Interviewer: The target is a bacterial DUF4440 domain-containing protein: MDSPEAVLADEVRRLIEVVEQKRYSAMLASDVAALEDLLDDNLVYTHSFGERDDKAGYLEKVANRFFVYHEIHHSSERIIVRERCAIVAGTMRAKATVGTAIREINNSCMAVWGKSGNQWRLLAYQPTPLAG

The starting nanobody, numbered sequentially along its chain, is: QVQLQESGGGLVQAGGSLRLSCAASGTISGVYPMGWYRQAPGKQREWVAGILRRGTTVYADFVKGRFTISRDNAKNTVFLQMNSLKPEDTAVYYCNRWVPKESGKELPWGKGTQVTVSS

The predicted pose of the binder on its target:
Amino acid sequence: MDSPEAVLADEVRRLIEVVEQKRYSAMLASDVAALEDLLDDNLVYTHSFGERDDKAGYLEKVANRFFVYHEIHHSSERIIVRERCAIVAGTMRAKATVGTAIREINNSCMAVWGKSGNQWRLLAYQPTPLAG
Amino acid sequence: QVQLQESGGGLVQAGGSLRLSCAASGTISGVYPMGWYRQAPGKQREWVAGILRRGTTVYADFVKGRFTISRDNAKNTVFLQMNSLKPEDTAVYYCNRWVPKESGKELPWGKGTQVTVSS
């Protein structure tokens, strides 16, 4: 029988899977408003080759269509839950236009979600490109 | 059904400034992301600036540094301050909800307000 703490952690893991799916769906749709709701005001977003954006910079690039995703496949392989923090270790494959170039993306990634009030928002994202 | 009315356009010399207003007939205050768009003769309507639900402002690359979007939620009004105007800014300017392209959630477009920038 699971302890109350284990049951609560499982509920948070399910919620994190939901917000992870919402984030990737919003990326695929270029949905700037949905992304604003999912991103923490203190976001640190690292892109595949080390460029970093804060929340406003990330959203502005989406709005200007600097990033346009054509296809995204993602998985959450492990979710570590703490009281106000959840860490997702997973993978992400995508086809995207970045600037003027079409890119094939294949990353392992770490995403950090923070709880602010009753909302989980992405605090940090760090990908590592996987070799072919 | 919420109606949008743009105003504040006019004729101005290059380098000049204008302040556009977008008044809504119903509640949009703080709930919806709002955007400014423009359409020059013979061109498609293009996005200019956005103000998002939580107050984040974003700008099209061709206006960044010159235009500032803001809102007054109490008055259901969105503004566009346009500085350092260029002849290529000449267009009819419109406001609307800023929604994904295929969402179908745009409000009825207003008549717009003409901005003409002379050289």

Designer: All structures and outcomes here are computed, and none is measured.

Interviewer: Binder G30, in CDR1, has no lasting contact with the target. Is G to S at position 30 predicted to give the target a stronger partner?

Designer: No, a roughly equivalent one is predicted. Serine makes no lasting contact either, which probably explains why. The starting sequence remains the working design.

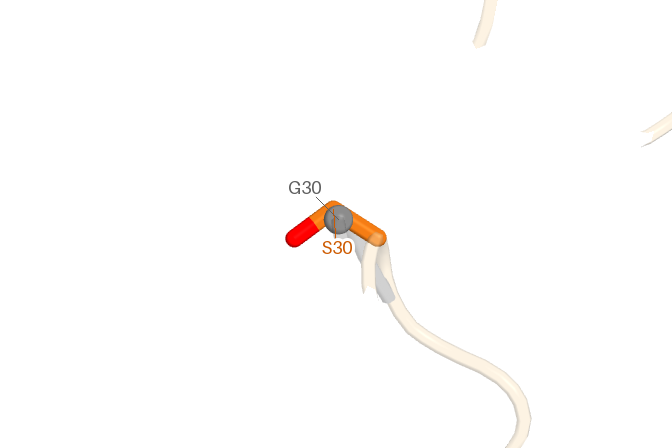
G to S at position 30, with the old side chain gray and the new one orange; target residues, otherwise blue, are too distant to appear. Here and below, any dashes link polar atoms that lie close in one sampled model; the text follows the consensus of the predictions, so the two can differ.

Interviewer: In CDR2, L52 rests against target V32 and E36, and V58 against target L59 and E60. Does L to I at position 52, with V to F at position 58, leave modelled binding intact?

Designer: No, predicted binding is severely impaired, and no reliable pose emerges. Altered branching or the bulky ring may spoil the fit, but their effects can't be separated.

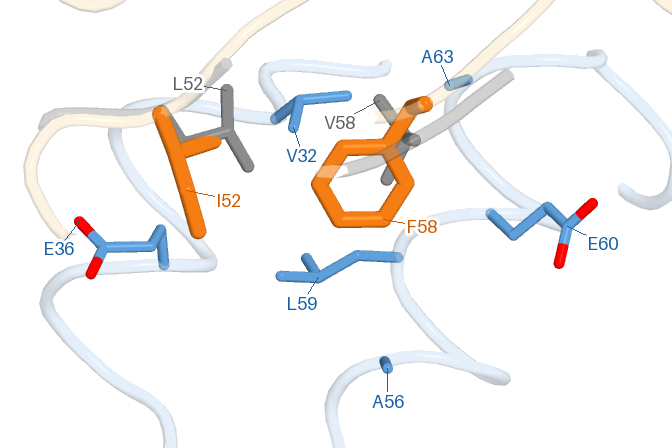
L to I at position 52 and V to F at position 58, with target V32, E36, L59 and E60.

Interviewer: Beside L52, binder R53 forms a salt bridge with target D37 and a backbone hydrogen bond to target E36. How would you classify L to P at position 52 plus R to K at position 53: enhancing, neutral or detrimental?

Designer: Strongly detrimental to predicted affinity, with the binder's placement uncertain. Proline restricts the backbone and might distort this loop.

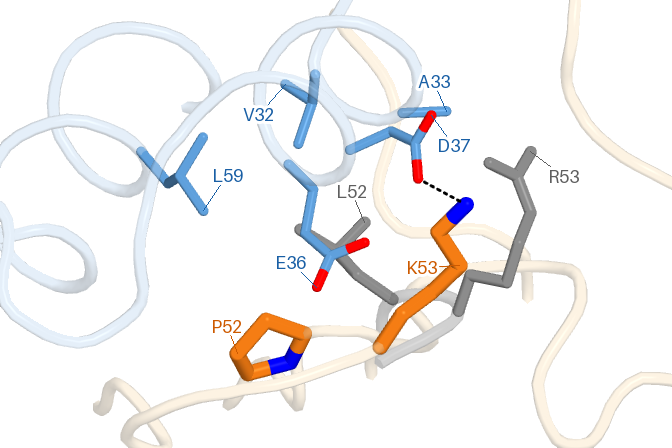
L to P at position 52 and R to K at position 53, with target V32, E36 and D37.

Interviewer: Binder Y59 hydrogen-bonds through its backbone to target E60 and N64. Is weaker binding predicted for Y to F at position 59 with L to F at position 52?

Designer: Yes, much weaker binding is predicted, without a convincing pose. Since those bonds don't use tyrosine's hydroxyl, crowding at position 52 seems the likelier cause.

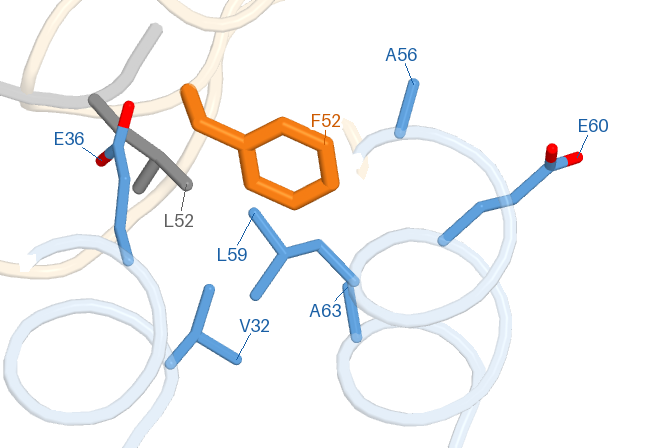
L to F at position 52, with target V32, E36 and L59.

Interviewer: Binder T56 hydrogen-bonds to target E36 and nestles against it, A56 and L59. How does T to S at position 56, again with L to F at position 52, alter the interaction?

Designer: The predicted interaction is greatly diminished, and its geometry is unresolved. Serine lacks a methyl group that may help packing, though the phenylalanine shared with the previous variant could explain both results.

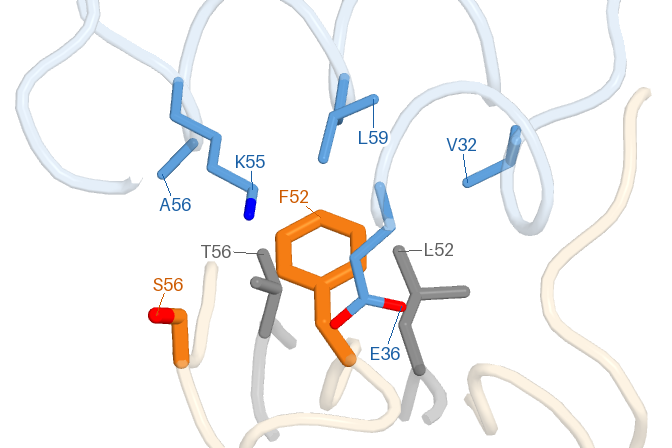
L to F at position 52 and T to S at position 56, with target V32, E36, A56 and L59.

Interviewer: Binder R54 forms a salt bridge with target D41, hydrogen-bonds to the target backbone at E36 and L39, and lies against target R121. Is R to K at position 54, with R to V at position 53, an upgrade?

Designer: No, it's a large predicted downgrade, with no dependable contacts to inspect. Valine cannot form a salt bridge, and lysine probably cannot reproduce arginine's spread of hydrogen bonds.

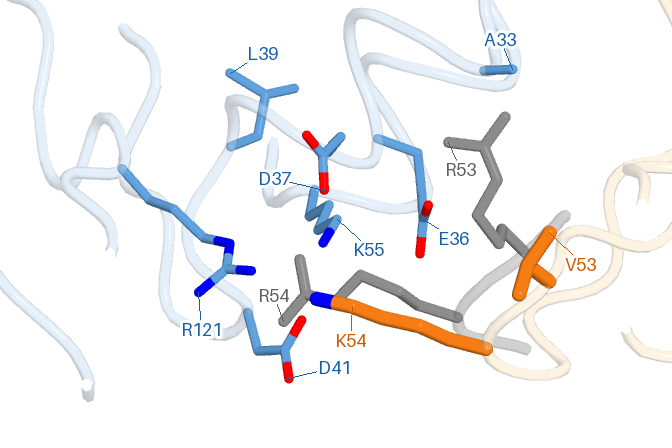
R to V at position 53 and R to K at position 54, with target E36, D37, L39 and D41.

Interviewer: Binder R54 also sits near the like charges of target K55 and R121. Is R to W at position 54 alone expected to make a stronger partner?

Designer: No, a far weaker one is predicted, and it docks unconvincingly. Arginine's salt bridge and hydrogen bonds apparently outweigh any repulsion, and tryptophan may also fit poorly.

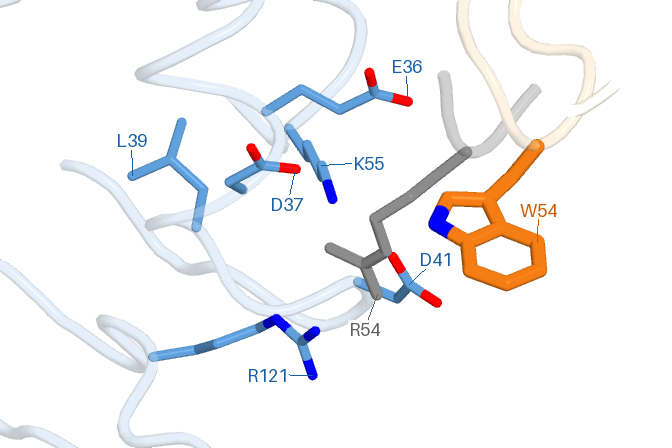
R to W at position 54, with target E36, L39, D41, K55 and R121.

Interviewer: Does R to K at position 53 alone, replacing the partner of target D37, leave modelled binding intact?

Designer: Yes, predicted binding is essentially untouched. K53 keeps the backbone bond to target E36 but loses the salt bridge, suggesting that the bridge is dispensable. This also implicates the proline it was paired with earlier. The working design is still the starting sequence.

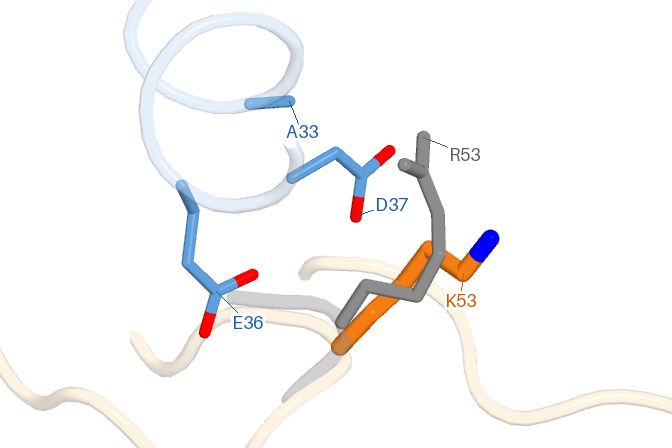
R to K at position 53, with target A33, E36 and D37.

Interviewer: In CDR3, P100 leans on target D31. How would you classify P to G at position 100 together with R to Q at position 54, which replaces the partner of target D41?

Designer: Highly detrimental in the prediction, with no trustworthy pose. Glycine may loosen CDR3, but losing arginine's bonding network would fit all three replacements at position 54.

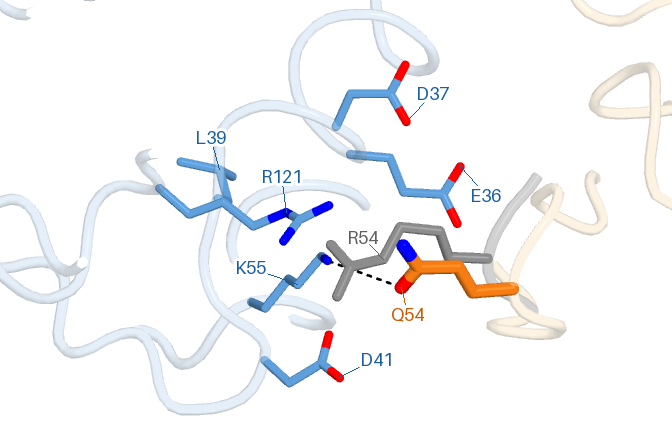
R to Q at position 54, with target E36, L39, D41 and R121.

Interviewer: Binder P33, in CDR1, only grazes target A33, and T57, in CDR2, only grazes target E60. Is weaker binding predicted for P to S at position 33 with T to I at position 57?

Designer: No, far better binding is predicted, and both mutations enter the working design. S33 brushes target A33 and E36, I57 has no persistent contact, and binder framework residue D61 gains a hydrogen bond to target N64. These small changes hardly explain so large a gain. The loops may settle more favorably, but neither mutation can be credited alone.

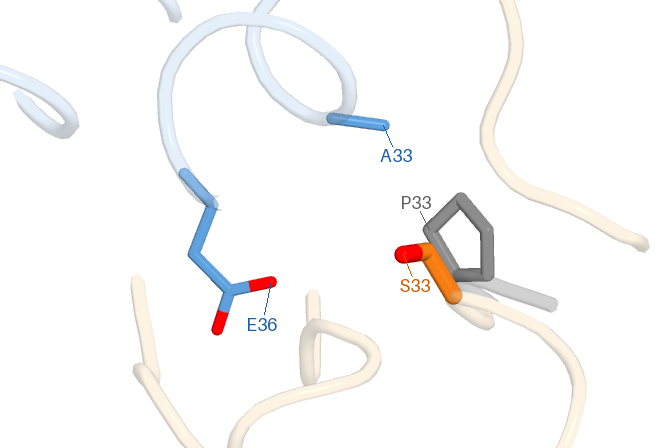
P to S at position 33, with target A33 and E36.

Interviewer: Binder L52 and T56 both press against target E36, which T56 also hydrogen-bonds. How do L to K at position 52 and T to H at position 56 alter the interaction?

Designer: It is predicted to be sharply diminished relative to the new working design, with no clear pose. Although E36 is acidic, lysine may suit the nonpolar target V32 poorly, and histidine may be too large for threonine's place.

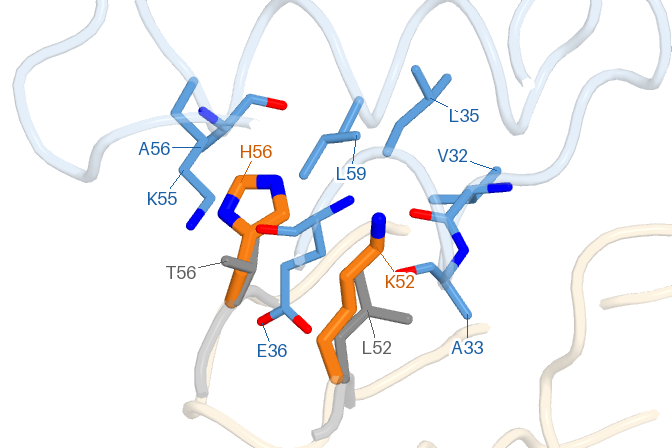
L to K at position 52 and T to H at position 56, laid onto the earlier design's pose, with target V32, E36, A56 and L59.

Interviewer: Binder L52 also touches target V32, while Y59's backbone bonds to target E60 and N64. Is L to P at position 52 with Y to Q at position 59 an upgrade?

Designer: No, it's a steep downgrade in predicted binding, so the working design stands. The arrangement is again uncertain. Proline may distort CDR2, though glutamine could contribute.

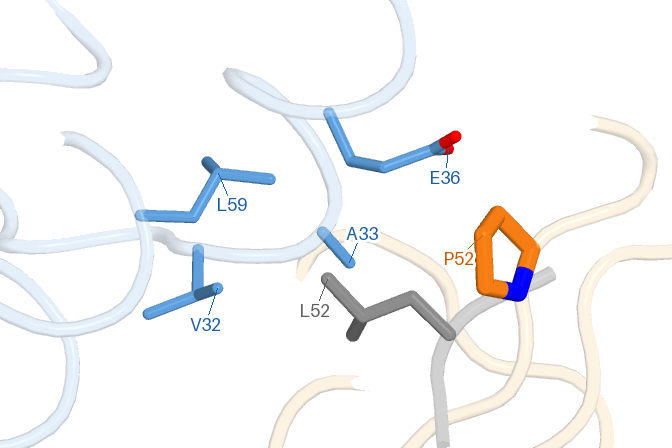
L to P at position 52, with target V32, A33, E36 and L59.

Interviewer: Binder V58 sits against target L59 and E60. Is V to I at position 58 expected to give the target a stronger partner?

Designer: Yes, a stronger one is predicted, and the mutation is kept. I58 touches the same residues, and binder framework residue W47 gains contact with target N64. Meanwhile, R54 loses its bond to target L39, and P100 its contact with target D31. One extra carbon plausibly fills the space better, where the earlier phenylalanine may have been too much.

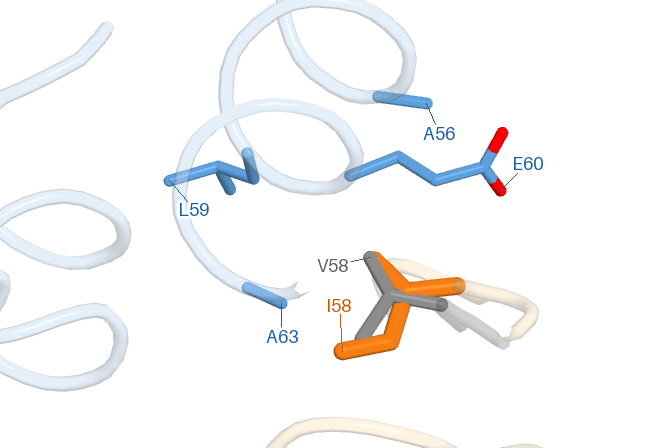
V to I at position 58, with target A56, L59, E60 and A63.

Interviewer: Binder K101, in CDR3, makes no consistent target contact. Does K to P at position 101 leave modelled binding intact?

Designer: No, it impairs predicted binding and is dropped. Proline makes no consistent contact either. Binder K64 gains packing and a salt bridge with target E60, and P100 regains target D31, while W47 loses target N64. Those contacts don't explain the decline; proline may constrain CDR3 unfavorably.

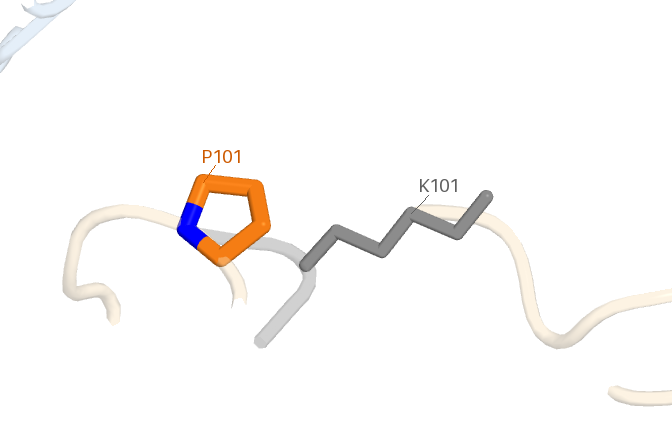
K to P at position 101, with no target residue near enough to draw.

Interviewer: Binder V31, in CDR1, has no stable contact, while W98, in CDR3, lies against target V32 and A63. How would you classify V to D at position 31 with W to V at position 98?

Designer: Enhancing for predicted affinity, and both join the working design. The binder's new D31 has no stable contact, and V98 only skims target V32 and A33. R54 recovers its bond to target L39 and P100 its contact with target D31, while W47 loses target N64. A smaller residue at position 98 may let the loops seat better, but neither mutation is tested alone.

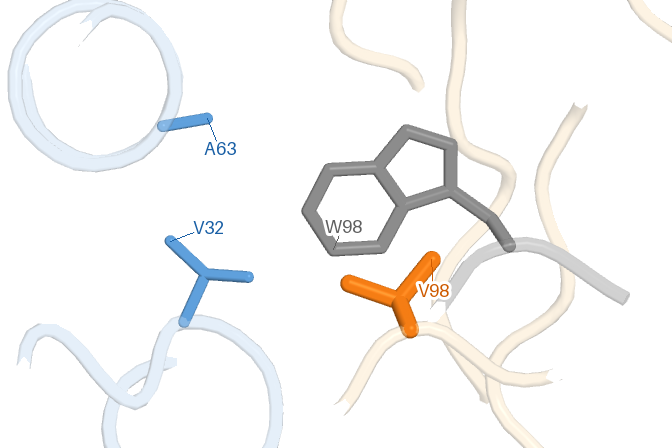
W to V at position 98, with target V32 and A63.

Interviewer: Which design is best overall?

Designer: This working design, predicted to bind far better than the start, with a confidently modelled interface. It carries V to D at position 31, P to S at position 33, T to I at position 57, V to I at position 58 and W to V at position 98.

Its sequence is: QVQLQESGGGLVQAGGSLRLSCAASGTISGDYSMGWYRQAPGKQREWVAGILRRGTIIYADFVKGRFTISRDNAKNTVFLQMNSLKPEDTAVYYCNRVVPKESGKELPWGKGTQVTVSS

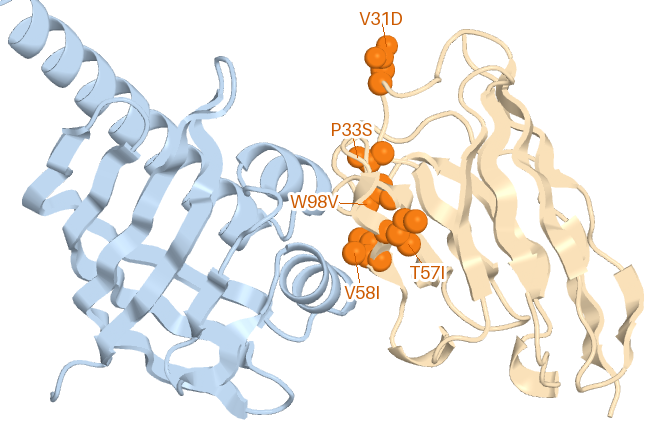
The final complex, with the target pale blue, the binder pale orange and side chains that differ from the start as orange spheres.

Interviewer: What does this target want from a binder?

Designer: The predictions favor an interface carried by CDR2, whose backbone at positions 53 to 56 hydrogen-bonds to target E36. They favor arginine at 54 for target D41 and the nearby backbone, while 53 accepts arginine or lysine. Medium-sized nonpolar side chains, leucine at 52 and isoleucine at 58, appear to suit the helical surface around target V32 and L59, and threonine at 56 supplies both packing and hydrogen bonding. Binder W47, D61, P100 and the Y59 backbone complete the interface.

They also favor two pairs of binder residues that make little direct contact: S33 with I57, and D31 with V98. They argue against replacing R54 or placing proline at 101. Replacing L52 looks risky too, although every such variant carries a second mutation.